# Mutating a helical minibinder against a surface layer protein

The target is a Surface layer protein A domain-containing protein from Secundilactobacillus kimchicus: MKKSVLATLALSAGLVGGLISTQSASAKTTYVSAMPKAFRHTWYRGNQSLRFTAHTWANGVKGQKFAYVAKFKKVIRFKIKGGYEYIPAVNADVPAFVVKHNHLYAKNQQDGWDRYHR

The starting design is an 87-residue minibinder: SPREEIREALREFTRYLEEEYPEHREAIEEIVRLLREAIERGNLDEAYEAIKEKFASMGVSPEDYLILLYQLREFLREVRRAMRRMQ

Predicted starting complex, target first:
């Protein structure tokens, strides 16, 4: 009866990459009320800066005050292989974010991640 | 094969849109046409911006808009990955 769900999961796992995330995110999308504590820092990449609090997201230029600060009351959490990706629910086109090993990763539109450090 | 992977990915993305947003069939058909054209031309960034505008015009909740963008980006990442393997 549920053969197609198992076959889809096995096929997705065999294809390495995006579709596994797409199917998992659809089935595993949840909401949390704040950005996780691990995100709540100021992060840098070249001359770019990003800052999270529990309920704000900001980006700007390193060494300058943030020109844009967005508030949110919830965060969309996508289940993926090996963890979660997070999107603060703001009125802006923001990427998905992950924190691993004291680095912030923002998913770019290419096949990669933009890596920020503390 | 990479070409068959792209076709299957597009079918799965289309089915996702049709199942989650059945009241938006005309918009979904336009989105699928844009994606097919972009895959043939290799012009995925322009397609992303056009489809983002289509999602905005569907009048979905702000949360659903962000989810749609996430799913579109994941689909495009898979397509880009497969296209690189065709070289």
């Amino acid at each position: 009866m549920k053969k197609s769900v198992l076959a889809t999961l096995a096929l997705s796992a065999g294809l390495v990459g995006g579709l596994i995330s797409t199917q998992s995110a659809s089935a595993k999308t949840t909401y949390v009320s704040a950005m996780p504590k691990a995100f709540r820092h100021t992060w840098y990449r070249g001359n770019q800066s990003l800052r999270f609090t529990a309920h704000t997201w900001a980006n700007g230029v390193k060494g300058q005050k943030f020109a844009y600060v967005a508030k949110f009351k919830k965060v969309i959490r996508f289940k993926i292989k090996g963890g979660y990706e997070y999107i603060p629910a703001v009125n802006a086109d923001v990427p998905a974010f992950v924190v691993k090993h004291n680095h912030l990763y923002a998913k770019n539109q290419q096949d990669g991640w933009d890596r920020y450090h503390r | 094969s990479p070409r068959e992977e792209i076709r299957e990915a597009l079918r799965e993305f289309t089915r996702y849109l049709e199942e989650e947003y059945p009241e938006h069939r005309e918009a979904i058909e336009e989105i699928v046409r844009l994606l097919r054209e972009a895959i043939e031309r290799g012009n995925l960034d322009e397609a992303y911006e056009a489809i983002k505008e289509k999602f905005a015009s569907m009048g979905v909740s702000p949360e659903d808009y962000l989810i749609l963008l996430y799913q579109l980006r994941e689909f495009l990442r898979e397509v880009r990955r497969a296209m690189r393997r065709m070289q």

The site spans strands and loops of the target. Ile76, Phe78 and Ile87 form a hydrophobic patch, flanked by charged Lys74, Glu85 and Lys107, while nearby loops present Asp93 and Asp111. The binder lays helix 4 across this surface, with helix 3 alongside. Every structure and outcome here comes from computation, and none from experiment.

## R81N and R84V

Problem: Do R81N and R84V strengthen the binder's hold on the target?

Solution: No, predicted binding gets weaker. Both arginines, near the end of helix 4, form salt bridges with target Asp111. Neutral asparagine and valine cannot, and the variant has no reliable docked position. Lost charge pairing is the likely cause. The starting design remains the running best.

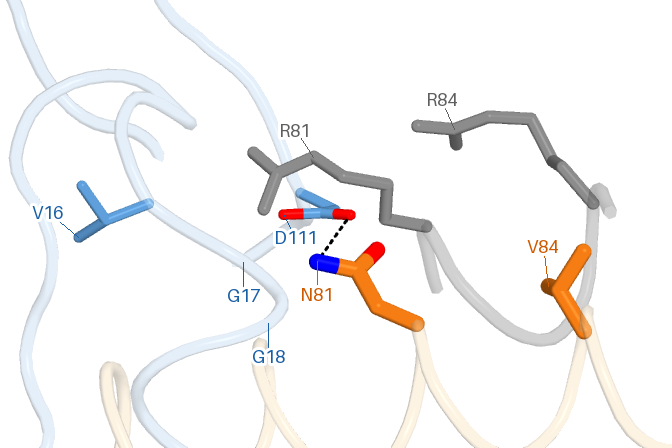
R81N and R84V near target Asp111, with old side chains gray, new ones orange and target residues blue. Here and below, any dashes link polar atoms that lie close in one sampled model; the text goes by what most predictions agree on, which may be fewer bonds.

## E63Y and I67M

Problem: Could E63Y with I67M weaken the interaction?

Solution: Yes, it is predicted to. On helix 4, Glu63 pairs with target Lys74 and rests against Tyr31, while binder Ile67 meets target Ile76 and Phe78. The variant's placement is uncertain, but tyrosine removes a charge and methionine is more flexible than isoleucine, so either could be responsible.

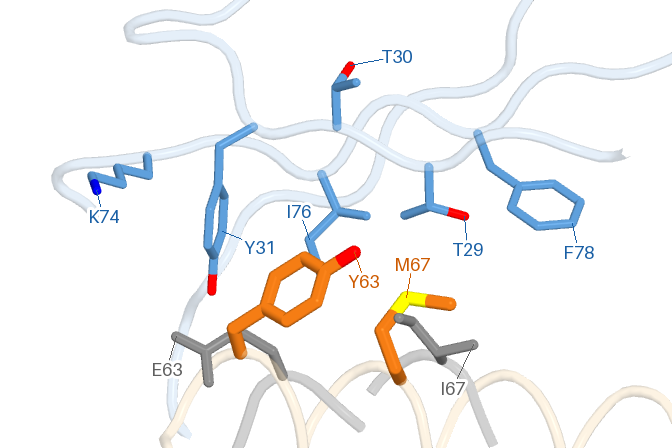
E63Y and I67M beside target Tyr31, Lys74, Ile76 and Phe78.

## Y48Q

Problem: Can we order Y48Q without worrying about losing binding?

Solution: No, binding is expected to drop. Tyr48, on helix 3, hydrogen-bonds to target Asp93 and lies against Gln109. Glutamine can also form hydrogen bonds, yet no dependable arrangement emerges, suggesting that tyrosine's reach or broad ring matters.

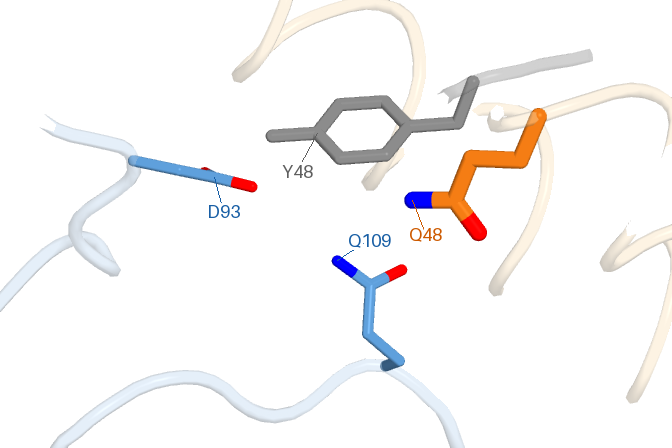
Y48Q beside target Asp93 and Gln109.

## Y48H

Problem: Is there any binding benefit from Y48H?

Solution: None; it is a predicted liability. Histidine offers both a ring and a polar group, but the docking is again unsettled. Being shorter than tyrosine, it may fail to span target Asp93 and Gln109. Binder Tyr48 stays.

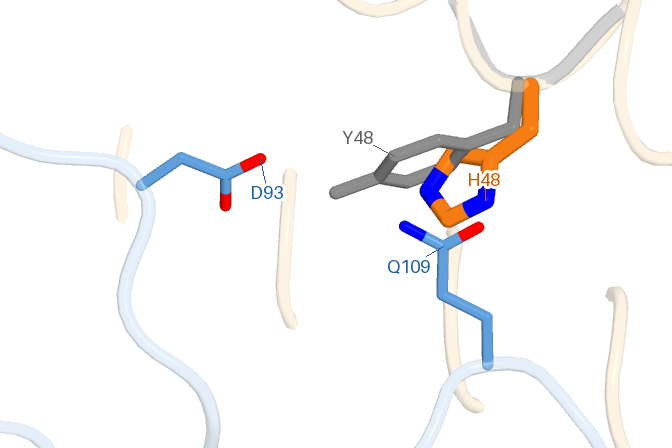
Y48H, overlaid on the earlier design's pose, with target Asp93 and Gln109.

## Y48F and Y70S

Problem: Would you expect Y48F with Y70S to destabilise the complex?

Solution: Yes, the predicted loss is large. Phe48 lacks the hydroxyl that bonds to target Asp93. Ser70, in the middle of helix 4, gives up a tyrosine that covers target Phe78, Ile87 and Ala96 and hydrogen-bonds to Glu85. That probably leaves a hollow, but the new contacts are uncertain and the two effects cannot be separated.

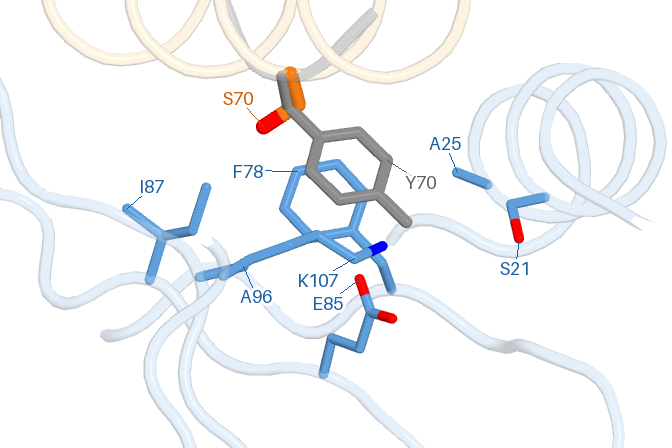
Y70S, overlaid on the earlier design's pose, with target Phe78, Glu85, Ile87 and Ala96.

## E5Y and I67A

Problem: Do E5Y and I67A tighten the binder's grip?

Solution: No, modelled binding gets far weaker, with no convincing placement. Glu5, on helix 1, has no lasting contact with the target. Suspicion therefore falls on Ala67, probably too small to replace isoleucine against target Ile76 and Phe78, although Tyr5 on the binder may contribute.

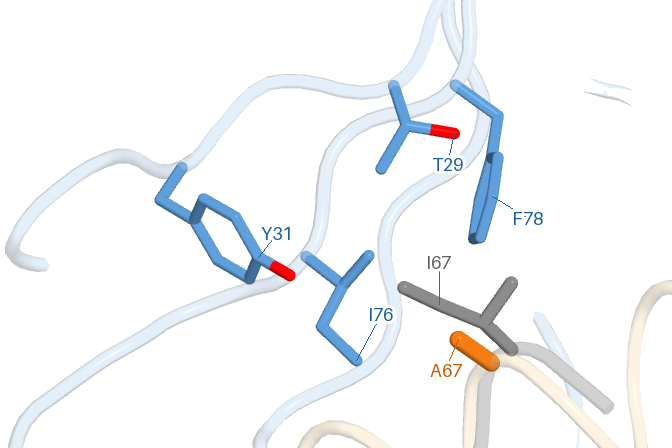
I67A facing target Tyr31, Ile76 and Phe78.

## A56R and E78N

Problem: Could A56R with E78N weaken the interaction?

Solution: Unlikely; the pair is predicted to strengthen it greatly. Neither original residue makes a steady contact. Now Arg56, on helix 3, forms a salt bridge with target Asp93, and Asn78, on helix 4, grazes target Thr22 and Gln23.

The binder shifts: its Tyr65 gains a hydrogen bond to Asp93, while its Tyr48 and Arg73 lose their hydrogen bond and salt bridge to that aspartate. Adding a positive charge and removing a negative one may both suit the acidic loops. Both mutations enter the running best.

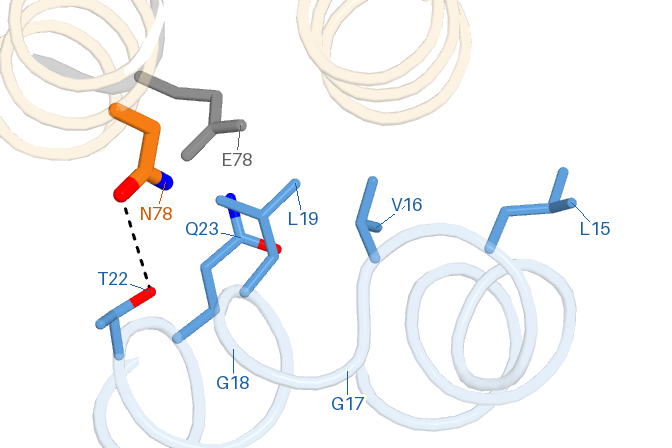
E78N near target Thr22 and Gln23.

## E12M and N78A

Problem: Can we order E12M with N78A without fear of losing binding?

Solution: Yes, predicted binding holds steady. On helix 1, Met12 reaches target Leu9, where glutamate had no steady partner. Ala78 drops asparagine's faint contacts, and binder Arg81 settles against target Asp111 as the pose shifts. These changes seem minor or cancel out, and neither mutation is kept.

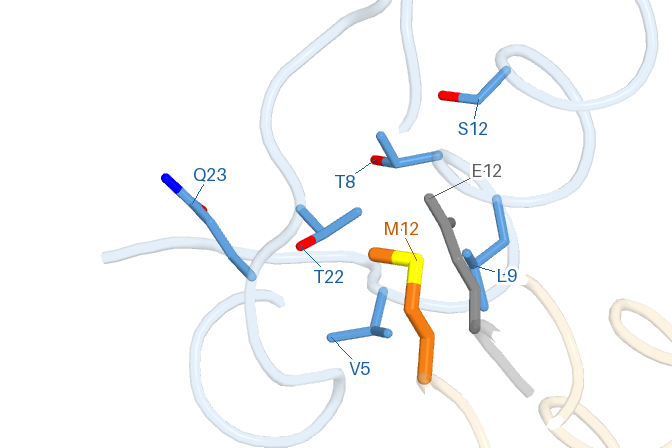
E12M near target Val5, Thr8, Leu9 and Ser12.

## Y65W

Problem: Any binding benefit from Y65W?

Solution: Yes, a predicted benefit. On helix 4, tyrosine's hydrogen bond to target Asp93 gives way to tryptophan packing against Ala92 and Asp93. The larger ring plausibly covers this loop better.

As the binder adjusts, its Tyr48 regains the hydrogen bond to Asp93 and its Lys52 packs there, though its Arg56 loses the salt bridge. Binder Tyr16 also meets target Leu6. Y65W joins the running best.

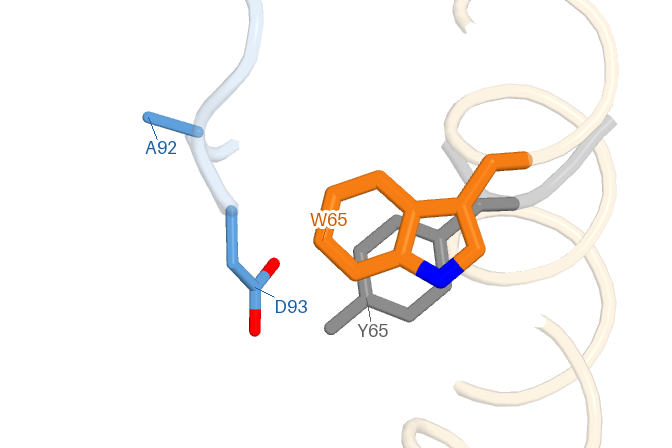
Y65W against target Ala92 and Asp93.

## R15W and R81Y

Problem: Would you expect R15W with R81Y to destabilise the complex?

Solution: Yes, the modelled complex is much less stable. Position 15, on helix 1, holds no steady contact before or after. Tyr81 loses arginine's salt bridge and packing with target Asp111 and gains nothing. This again suggests a need for positive charge there, though binder Trp15 could act indirectly.

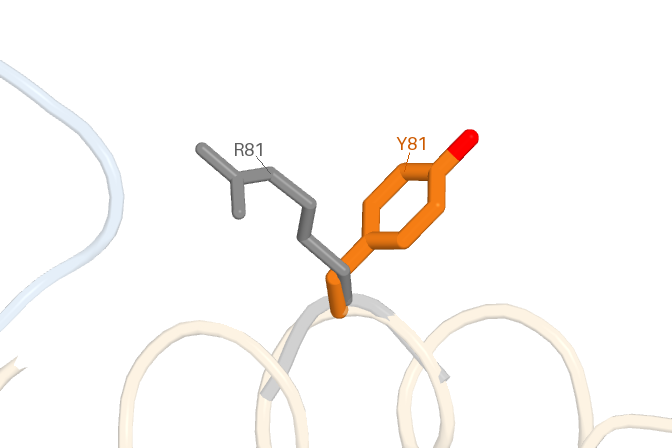
R81Y, with the old binder overlaid on the new pose and no target residue near enough to draw.

## F13M and E20L

Problem: Do F13M and E20L strengthen the hold on the target?

Solution: No, predicted binding stays roughly where it was. On helix 1, position 13 merely brushes target Leu15 instead of Leu6 and Leu9. Binder Leu20 trades a salt bridge with target Lys3 for packing against Ser4, Val5 and Thr8.

Binder Tyr16 slides from target Leu6 to Leu9, and binder Asp64 and Ile67 meet target Val5. The exchange appears even, so the running best stands.

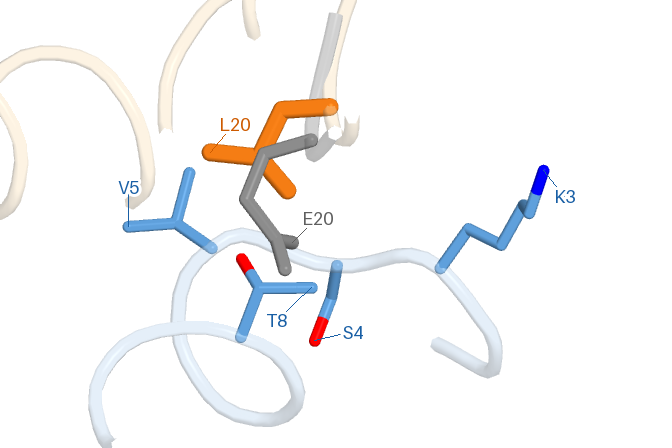
E20L, with the old binder overlaid on the new pose, beside target Lys3, Ser4, Val5 and Thr8.

## R56M and E63Q

Problem: Could R56M with E63Q weaken the interaction?

Solution: Yes, weaker binding is expected. In the running best, Arg56 hydrogen-bonds to target Asn91, whereas Met56 finds no steady partner. Binder Gln63 keeps target Tyr31 but loses Lys74, salt bridge included. Either lost polar contact could explain the decline.

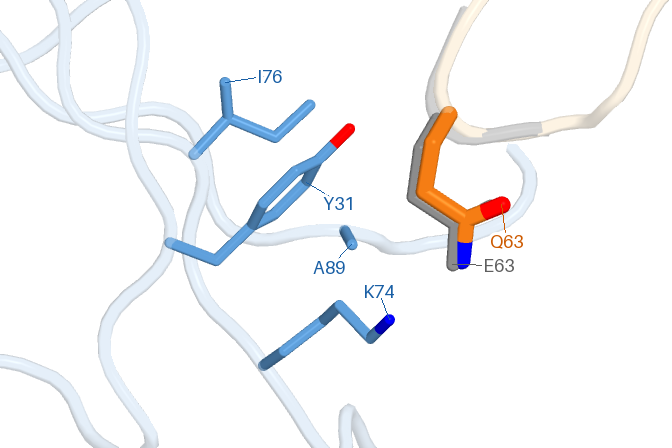
E63Q near target Tyr31 and Lys74.

## E20Q and Y70F

Problem: Can we order E20Q with Y70F and count on keeping binding?

Solution: No, computed binding drops sharply. Gln20 loses the salt bridge to target Lys3. Binder Phe70, unable to hydrogen-bond to target Glu85, retains only Phe78 among its partners.

The binder moves: its Glu63 leaves target Tyr31, and its Ile67 leaves Ile76 and Phe78, although its Arg80 gains Gln110. Tyrosine's hydroxyl may hold helix 4 in register, but this pair does not isolate that effect.

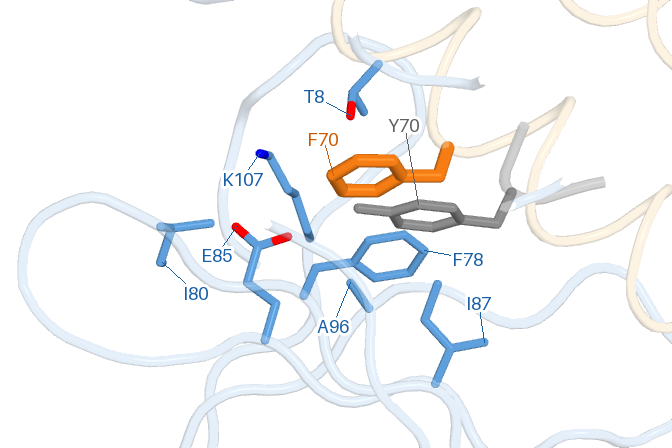
Y70F with target Phe78, Glu85, Ile87 and Ala96.

## R41T

Problem: Is any binding benefit on offer from R41T?

Solution: No benefit and no harm are predicted. Neither residue at this helix 2 position steadily touches the target. A shift removes the packing of binder Glu20 on target Lys3 and of binder Arg81 on target Asp111, apparently at little cost. Arg41 stays in the running best.

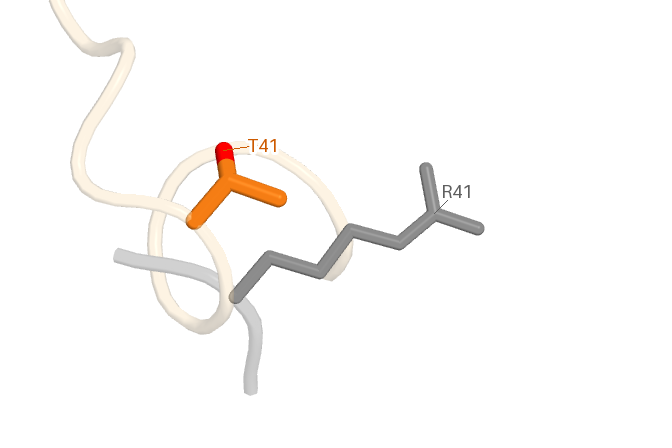
R41T, with no target residue close enough to draw.

## E40R and P62V

Problem: Would you expect E40R with P62V to destabilise the complex?

Solution: No, it is predicted to be stabilised. Position 40, on helix 2, has no steady contact either way. Val62, early in helix 4, rests against target Asn91, where proline had no lasting partner.

Binder Tyr16, Glu20 and Arg81 lose packing on target Leu6, Lys3 and Asp111, respectively, as the pose shifts. The new loop contact may outweigh these losses, though altered charge or backbone freedom could also help. Both mutations are carried forward.

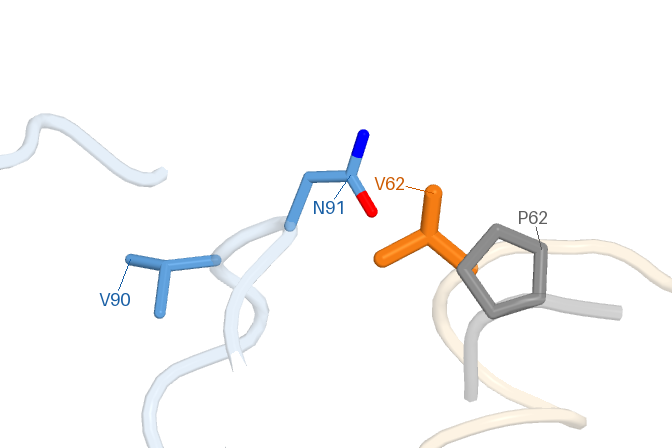
P62V beside target Val90 and Asn91.

## I67L

Problem: Does I67L strengthen how the binder holds on?

Solution: No, predicted binding weakens. Leu67 still touches target Ile76 and Phe78. The binder shifts, bringing its Arg73 and Arg80 against target Gln109 and Gln110 and moving its Glu74 away from like-charged Glu85. These contacts do not explain the loss; isoleucine's branching may simply fit better.

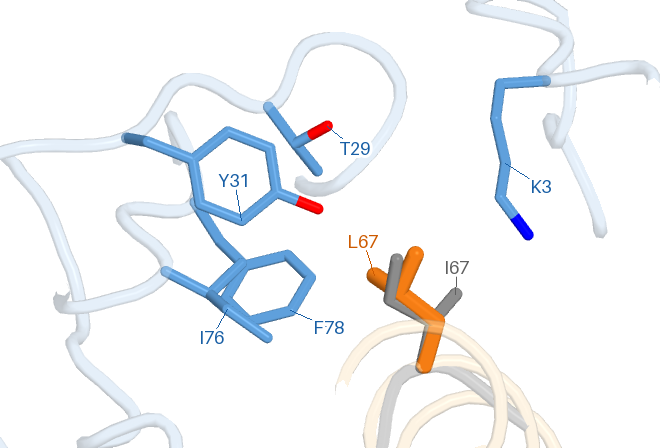
I67L, with the old binder overlaid on the new pose, near target Ile76 and Phe78.

## What the target wants

The best design carries E40R, A56R, P62V, Y65W and E78N, and is predicted to bind far better than the start: SPREEIREALREFTRYLEEEYPEHREAIEEIVRLLREAIRRGNLDEAYEAIKEKFRSMGVSVEDWLILLYQLREFLRNVRRAMRRMQ

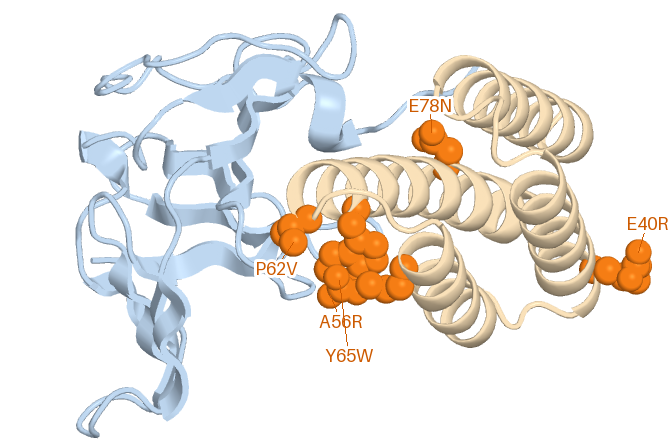
The final complex, with the target pale blue, the binder pale orange and side chains changed from the start as orange spheres.

The confidently modelled interface rests on helix 4, with Leu66, Ile67 and Tyr70 covering the target's hydrophobic strands. The predictions favor isoleucine at 67, even over leucine. At 70 they appear to favor tyrosine, whose ring packs while its hydroxyl reaches target Glu85, although that evidence comes from paired mutations.

At the target loop around Asp93, they favor large aromatics, Tyr48 and Trp65, each supported by single mutations. Binder Lys52 and Arg73 supply positive charge there. Binder Arg56 and Val62 meet target Asn91, though each arrives with a companion mutation that may share the credit.

Around the edges, the predictions favor complementary charges: binder Glu63 and Glu74 opposite target Lys74 and Lys107, and binder Arg77, Arg81 and Arg84 around target Asp111. They argue against shrinking the central side chains or neutralising positions 63, 81 and 84. Contacts between helix 1 and the target's N-terminal stretch come and go without a consistent effect, and adding more brings no predicted gain.